The target is the YCII-related domain-containing protein from Nocardia alba.

Target sequence: MAHLVYFKKIRDELTEVEYLWGPSRDELDSSLVIDKTTFAALPGPPDSPAGQIILRARRGSDWPEVGVIAS

Starting nanobody, numbered sequentially along the chain: QVQLVESGGGLVQAGGSLKVSCAASGRTSSFYPMAWFRQAPGKEREFVSGIRSAGVTKYADSVKGRFTISRDNTKNTVSLQMDSLKPEDTAVYYCAAGRRPGGNIRREENYDYWGQGTQVTVSS

Backbone model:
């Protein structure tokens, strides 16, 4: 069964970006912070959307504002 | 060594209002999430409301529309304005703060510092 992970950018600064994430648009109870220089995420558990957010940012010119990931 | 100190608890009539506040002492640094939890007699401690340093707020369903959380990042303080109080809101209210950026705001294990609690009693 596929699981959806939703994310929304809430902060975008010179050296870091912060995303809320969770199982639905109404349940964004988790957050993570990505270092724009090192591409390290805090926290970095394997079920977070951090890897996919970083991948999308590297393919595009901007850190995505919102999104959904099927796992 | 950070200490969280709650204040503002007390006795209030049903339908009334009360504000509890929490101040951090010790080394000043940004806390990522700050939150209020509460524990009524004979029940497990439960999430009430939380607020991230970016200002994003979350509430337990039982308090939405009645409680308002706010924070002052400069002073590392968090406050909870409680309106339309009900007897079932009677509990010890605990302030909590996390030192890490991520995690689920509703879960106790994501908070590193806890206050001793302040009693809120709502009489009918």
């Amino acid at each position: 069964m596929a699981h959806l992970v939703y994310f929304k950018k809430i902060r975008d600064e010179l050296t870091e970006v912060e995303y809320l994430w969770g199982p639905s648009r109404d349940e964004l109870d988790s957050s993570l912070v990505i270092d724009k220089t090192t591409f390290a995420a805090l926290p970095g558990p394997p079920d977070s959307p951090a890897g996919q957010i970083i991948l999308r940012a590297r393919r595009g010119s901007d850190w995505p504002e919102v999104g959904v990931i099927a796992s | 060594q950070v200490q969280l100190v709650e204040s503002g608890g007390g006795l209030v009539q049903a339908g009334g209002s009360l504000k509890v506040s929490c101040a951090a002492s010790g080394r000043t640094s940004s806390f990522y999430p700050m939150a209020w939890f509460r524990q009524a007699p004979g029940k497990e401690r439960e999430f009430v409301s939380g607020i991230r340093s970016a200002g994003v707020t979350k509430y337990a369903d039982s308090v939405k529309g009645r409680f308002t959380i706010s924070r002052d990042n400069t002073k590392n303080t968090v406050s909870l304005q409680m309106d339309s109080l009900k007897p079932e809101d009677t509990a010890v209210y605990y302030c909590a703060a996390g030192r890490r950026p991520g995690g689920n705001i509703r879960r106790e294990e994501n908070y590193d510092y806890w206050g001793q609690g302040t009693q809120v009693t709502v009489s009918s």

All structures here are computed, and every binding outcome is inferred from them rather than measured.

## Trial 1

In the binder's CDR2, R52 lies against target L20 and S31 and hydrogen-bonds to S31 and the D29 backbone, while K58 forms a salt bridge with D29. What follows from R to Y at position 52 with K to N at position 58?

Result: Predicted affinity is about the same, so the starting design remains the baseline. Y52 rests on target I10, L20 and S31, N58 hydrogen-bonds to D29, and the binder's G102 backbone bonds to S31. These contacts may offset the lost polar ones.

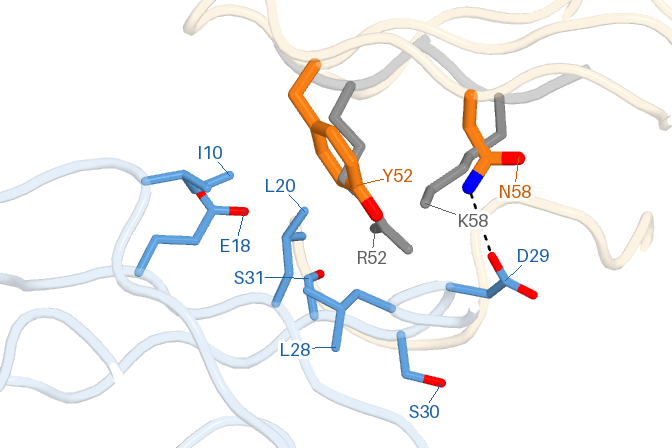
R52Y and K58N near target I10, L20, D29 and S31, with old side chains gray, new ones orange and target residues blue. Here and below, any dashes link polar atoms that lie close in one sampled model; some don't hold up in repeat predictions, and the text doesn't count them.

## Trial 2

N104, in CDR3, sits against target D29. How does N to T at position 104 fare?

Result: Predicted affinity falls sharply, and no reliable complex emerges. Threonine's branching near the backbone may disturb the loop.

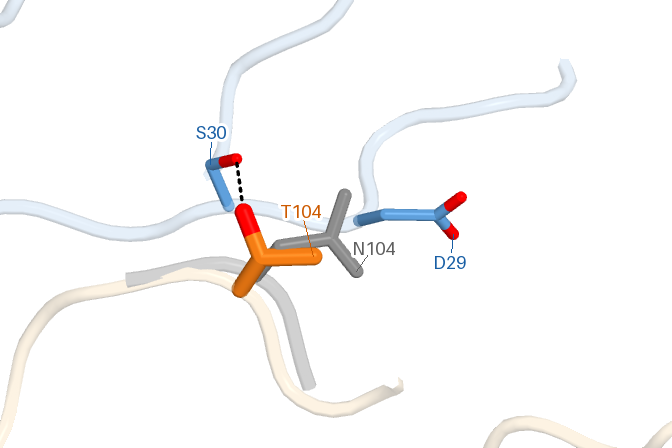
N104T beside target D29 and S30.

## Trial 3

V56 in CDR2 contacts target I10 and L20, and I105 in CDR3 makes a backbone-to-backbone hydrogen bond with target D29. What do V to L at position 56 and I to L at position 105 do?

Result: The pair is predicted to be very damaging, leaving the binder's placement uncertain. Both sites stay hydrophobic, so shape probably matters at one or both.

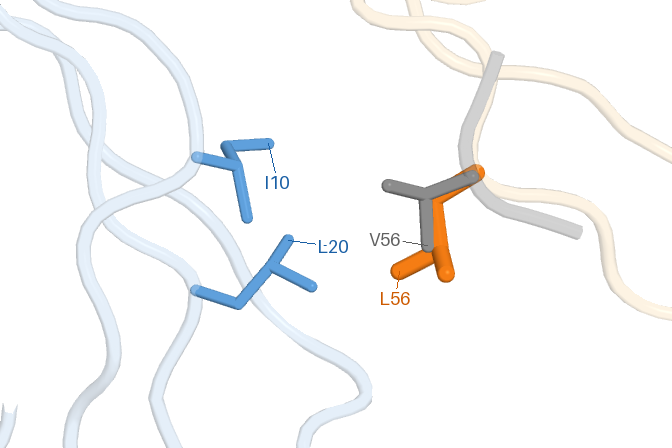
V56L beside target I10 and L20.

## Trial 4

Binder R52 engages target L20, D29 and S31, and N104 also meets D29. What happens with R to K at position 52 and N to P at position 104?

Result: Predicted affinity is far lower, with no dependable binding arrangement. Lysine lacks arginine's flat, hydrogen-bonding end and proline restricts the backbone; either could be responsible.

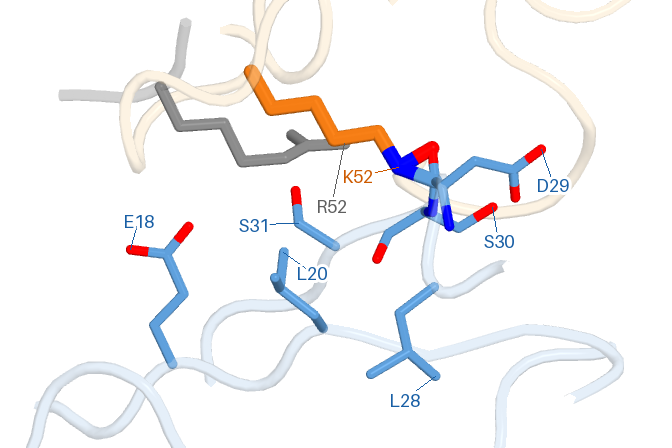
R52K near target L20, D29 and S31.

## Trial 5

Binder K58 pairs with target D29, while G102 in CDR3 grazes target S31, L42 and P43. How do K to M at position 58 and G to N at position 102 fare?

Result: Together they are predicted to be very harmful, and the interface is unresolved. Methionine cannot form the salt bridge, and asparagine may strain a turn suited to glycine.

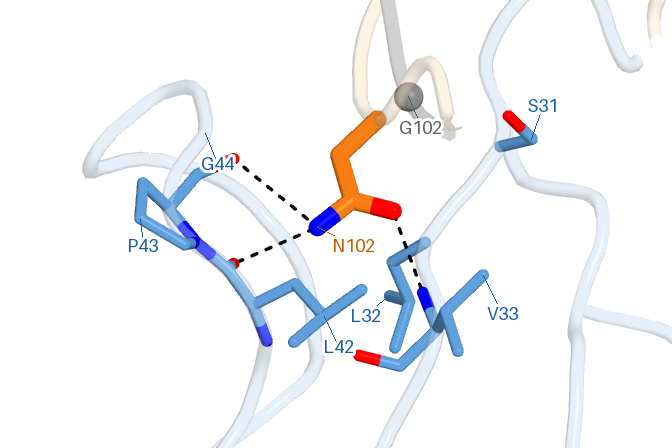
G102N near target S31, L42 and P43.

## Trial 6

In CDR3, the G103 backbone hydrogen-bonds to that of target S31, and N104 leans on target D29. What comes of G to R at position 103 with N to D at position 104?

Result: Predicted affinity falls steeply, and the binder cannot be placed reliably. Arginine may crowd the backbone pairing, or aspartate may repel target D29.

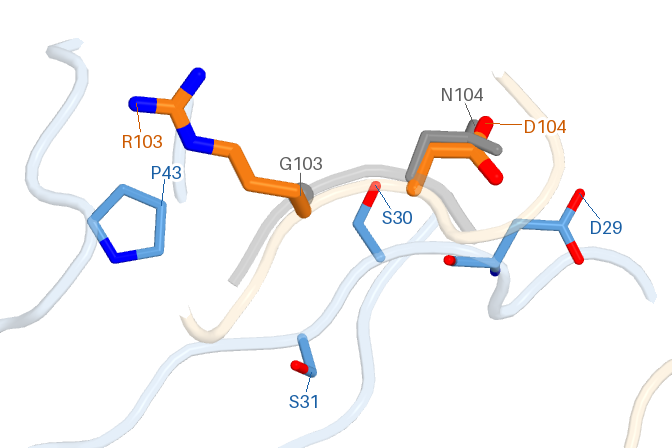
G103R and N104D, laid onto the baseline's pose, near target D29, S30 and S31.

## Trial 7

Binder R52 spans target L20, S31 and the D29 backbone. What does R to N at position 52 do alone?

Result: It is predicted to be highly damaging and yields no trustworthy complex. Asparagine can hydrogen-bond but is probably too short to cover this patch.

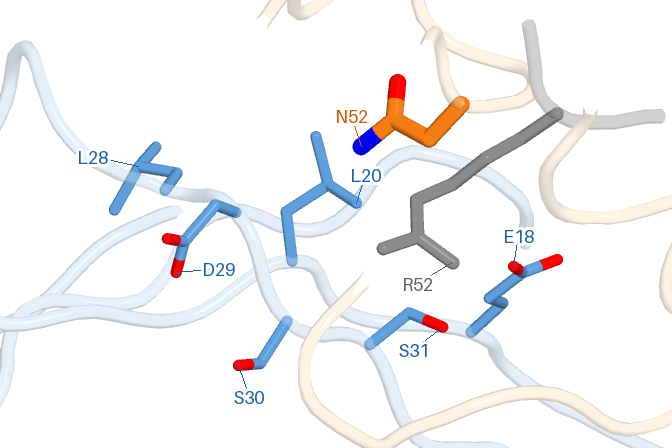
R52N near target L20, D29 and S31.

## Trial 8

P33 in CDR1 has no consistent target contact, and binder K58 forms a salt bridge with target D29. What follows from P to R at position 33 and K to N at position 58?

Result: Predicted affinity rises, and both mutations enter the baseline. N58 hydrogen-bonds to target D29, while R33 finds no stable partner. Binder A54 now meets target I10, and R52 loses its packing against S31. These shifts do not clearly explain the gain or assign it to either mutation.

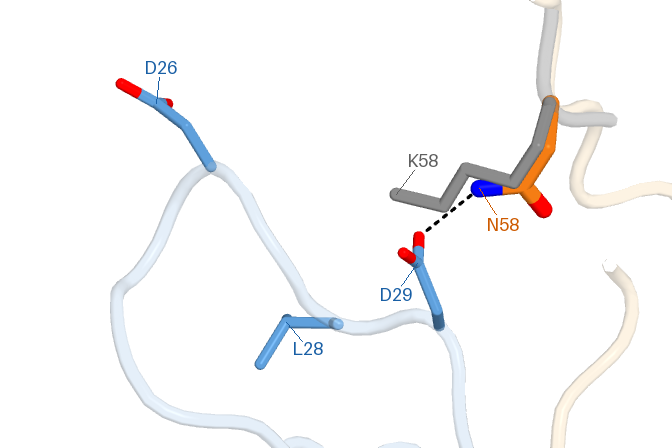
K58N near target D26, L28 and D29.

## Trial 9

The binder's own S30, in CDR1, makes no lasting contact with the target. How does S to D at position 30 fare?

Result: The mutation is predicted to be harmless but brings no clear gain and is not kept. D30 also lacks a steady contact, which probably explains why the charge matters little.

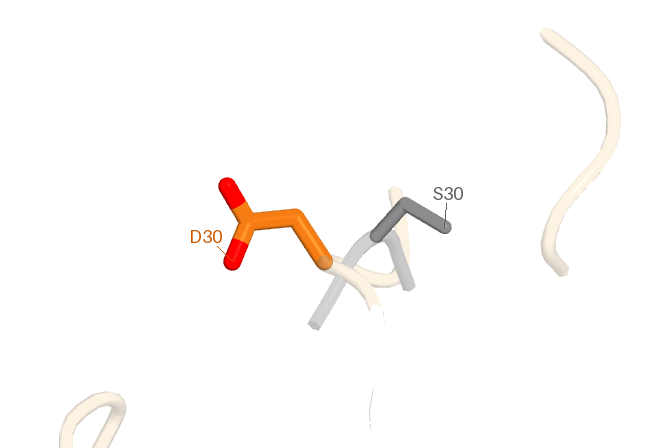
Binder S30D, with no target residue close enough to draw.

## Trial 10

S53 in CDR2 brushes target R11 and E18, and binder G103 pairs with the target S31 backbone. What do S to N at position 53 and G to F at position 103 do?

Result: Predicted affinity is much lower, and the binding geometry is uncertain. A bulky ring may obstruct the backbone pairing, though N53 could contribute.

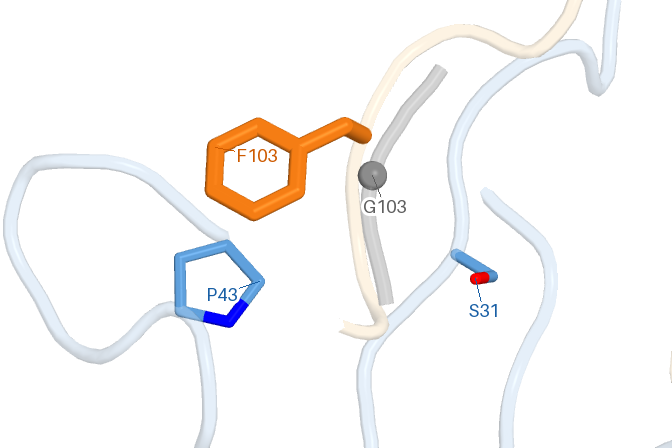
G103F beside target S31 and P43.

## Trial 11

N104 and R106 in CDR3 both press against target D29, with R106 adding a salt bridge. What happens with N to L at position 104 and R to A at position 106?

Result: The combination is predicted to be very harmful, giving no convincing complex. Removing polar and charged partners from around D29 is a plausible cause.

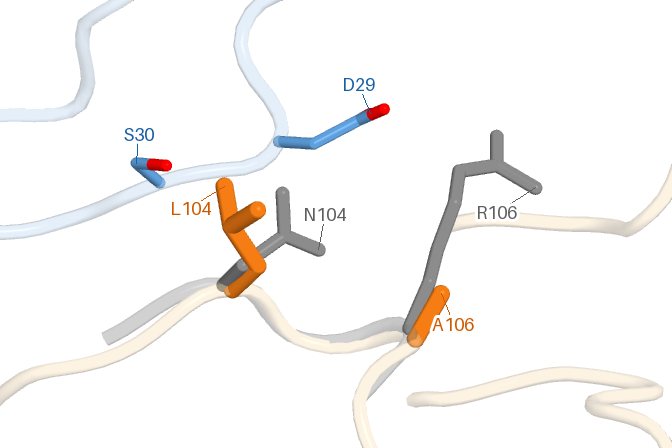
N104L and R106A, laid onto the baseline's pose, near target D29 and S30.

## Trial 12

T28 in CDR1 has no regular target contact; binder R52 rests on target L20 and hydrogen-bonds to S31 and the D29 backbone. How do T to I at position 28 and R to F at position 52 fare?

Result: They are predicted to be advantageous, and both join the baseline. F52 covers target L20, D29, S30 and S31, while I28 makes no steady contact. Binder N58 trades its hydrogen bond with target D29 for packing there and a bond to the L28 backbone, and N104 bonds to target S30. Binder V56 and R106 lose their packing against target I10 and D29, respectively. The ring's fit across the strands may explain the gain, though I28 could contribute.

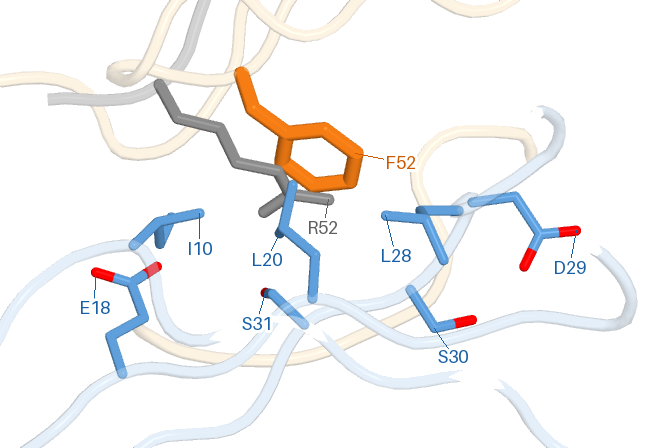
R52F near target L20, D29, S30 and S31.

## Trial 13

Binder N58 touches target D29 and bonds to the L28 backbone, while G103 bonds to the target S31 backbone. What comes of N to V at position 58 and G to E at position 103?

Result: Predicted affinity falls a long way. V58 and E103 only skim the target, and binder F52 slips off target S30. The lost backbone bonds probably outweigh new contacts from binder S53, G102 and R106.

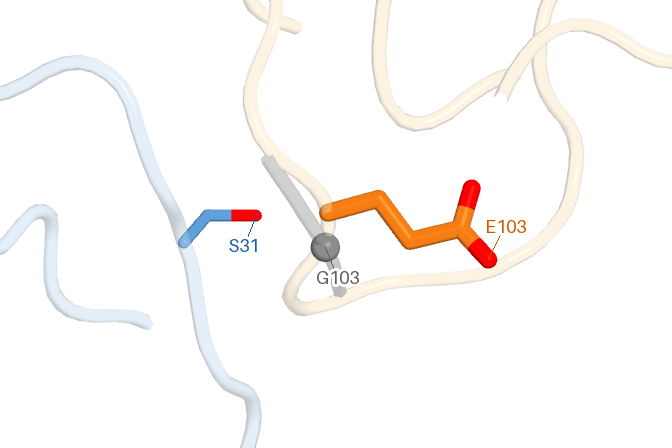
G103E beside target S31.

## Trial 14

Binder G102 lightly touches target S31, L32, L42 and P43, and R106 now forms salt bridges with target E27 and D29. What do G to Y at position 102 and R to H at position 106 do?

Result: Predicted affinity is lower. Y102 makes only glancing contact, H106 merely brushes target D29, and the CDR2 contacts rearrange. Losing the salt bridges may be the main cost, since histidine is shorter and mostly neutral.

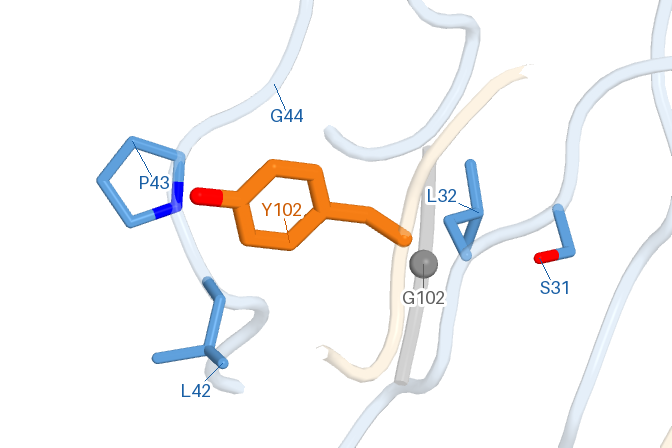
G102Y near target S31, L32, P43 and G44.

## Trial 15

Binder F52 covers target L20 and D29 through S31, and P101 in CDR3 sits on target V33. What follows from F to L at position 52 and P to S at position 101?

Result: The pair is predicted to be severely damaging, with no well-defined interface. Leucine lacks the ring's broad face, and serine lacks proline's rigidity and nonpolar surface; either loss could matter.

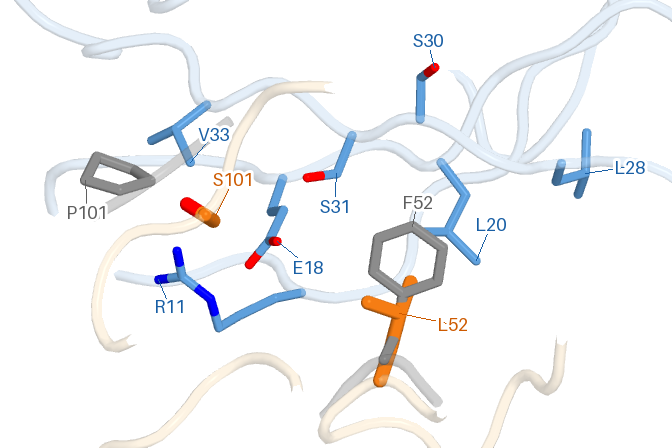
F52L and P101S near target L20, S30, S31 and V33.

## Trial 16

Binder G102 grazes the target around L32 and L42, while R106 pairs with target E27 and D29. How do G to H at position 102 and R to W at position 106 fare?

Result: Predicted affinity is far lower. Yet H102 nestles against target L32, V33, A41 and L42 and bonds to the L42 backbone. W106 touches and hydrogen-bonds to target D29, and binder R33 and P101 bond to target S31. These added contacts do not explain the drop; the lost salt bridges or loop strain might.

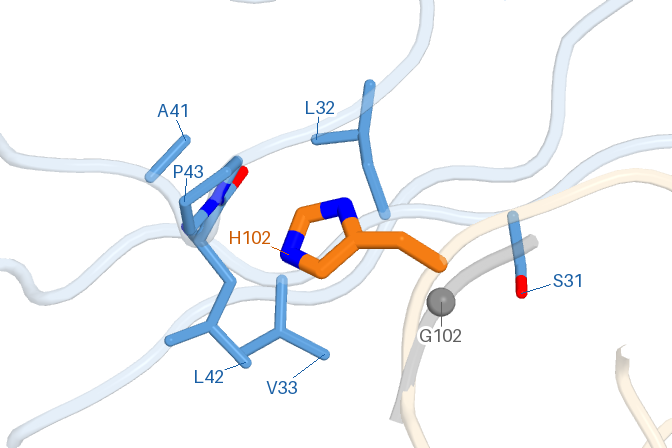
G102H near target L32, V33, A41 and L42.

## Trial 17

Binder I105 lies against target D29 and pairs with its backbone, and R106 forms salt bridges with target E27 and D29. What happens with I to K at position 105 and R to K at position 106?

Result: Predicted affinity falls greatly, and the binder has no reliable placement. Positive charge alone seems insufficient to replace isoleucine's packing and arginine's geometry.

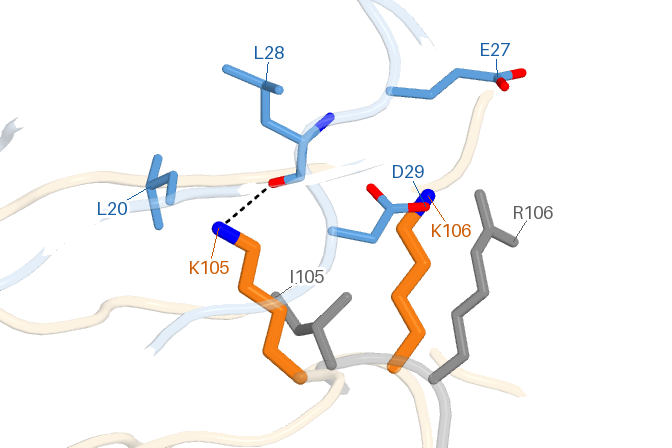
I105K and R106K near target L20, E27 and D29.

## Trial 18

G98, near the start of CDR3, has no persistent target contact. What does G to P at position 98 do?

Result: It is predicted to be helpful and joins the baseline. P98 makes no steady contact itself, but binder F31 now rests on target R11, and binder Y32 and S53 hydrogen-bond to target E16 and R11, respectively. F52 loses its packing against target D29 and S30, and N58 its bond to L28. Proline may stiffen CDR3 and so reposition the neighboring loops.

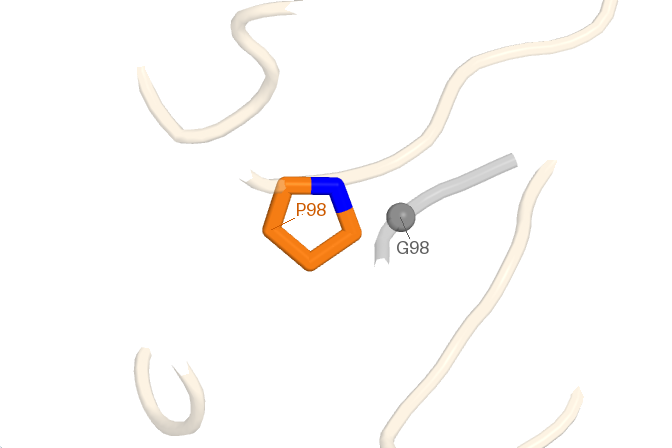
G98P, with no target residue close enough to draw.

## The resulting design

The best design carries T28I, P33R, R52F, K58N and G98P. Its predicted affinity is far higher than the starting design's, and its interface is modelled with confidence.

Final sequence: QVQLVESGGGLVQAGGSLKVSCAASGRISSFYRMAWFRQAPGKEREFVSGIFSAGVTNYADSVKGRFTISRDNTKNTVSLQMDSLKPEDTAVYYCAAPRRPGGNIRREENYDYWGQGTQVTVSS

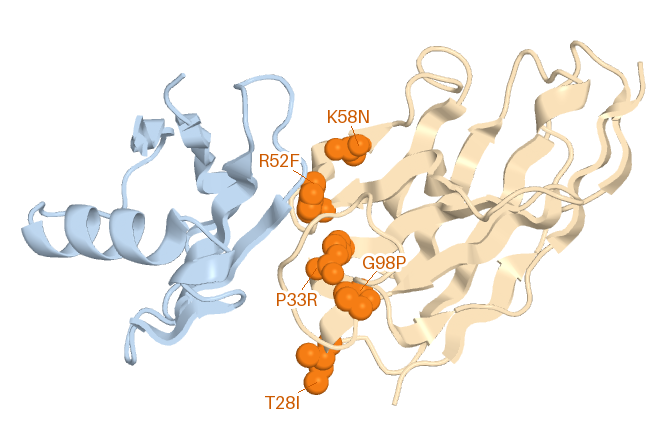
The final complex, with the target pale blue, the binder pale orange and side chains that differ from the start as orange spheres.

## What this target wants

The predictions favor a CDR3 that pairs backbone to backbone with the target, through G103 at S31 and I105 at D29. Around that pairing, they favor binder P101 against hydrophobic target V33 and L42, and N104 and R106 beside acidic D29. Proline at position 98 appears to help indirectly.

In CDR2, position 52 seems to need a large side chain with a flat face over target L20 and S31: phenylalanine, tyrosine or arginine. Small nonpolar A54 and V56 meet target I10 and L20, and a neutral hydrogen-bonding N58 suffices at D29. Binder F31, Y32 and S53 extend the interface to charged target R11, E16 and E18.

The clearest choices to avoid are asparagine at binder position 52 and threonine at 104, each predicted to be very damaging alone. Every variant replacing binder G102, G103, I105 or R106 also has lower predicted affinity. Those mutations all come in pairs, so individual blame is uncertain, but the predictions favor keeping this stretch intact over adding bulk or charge to it.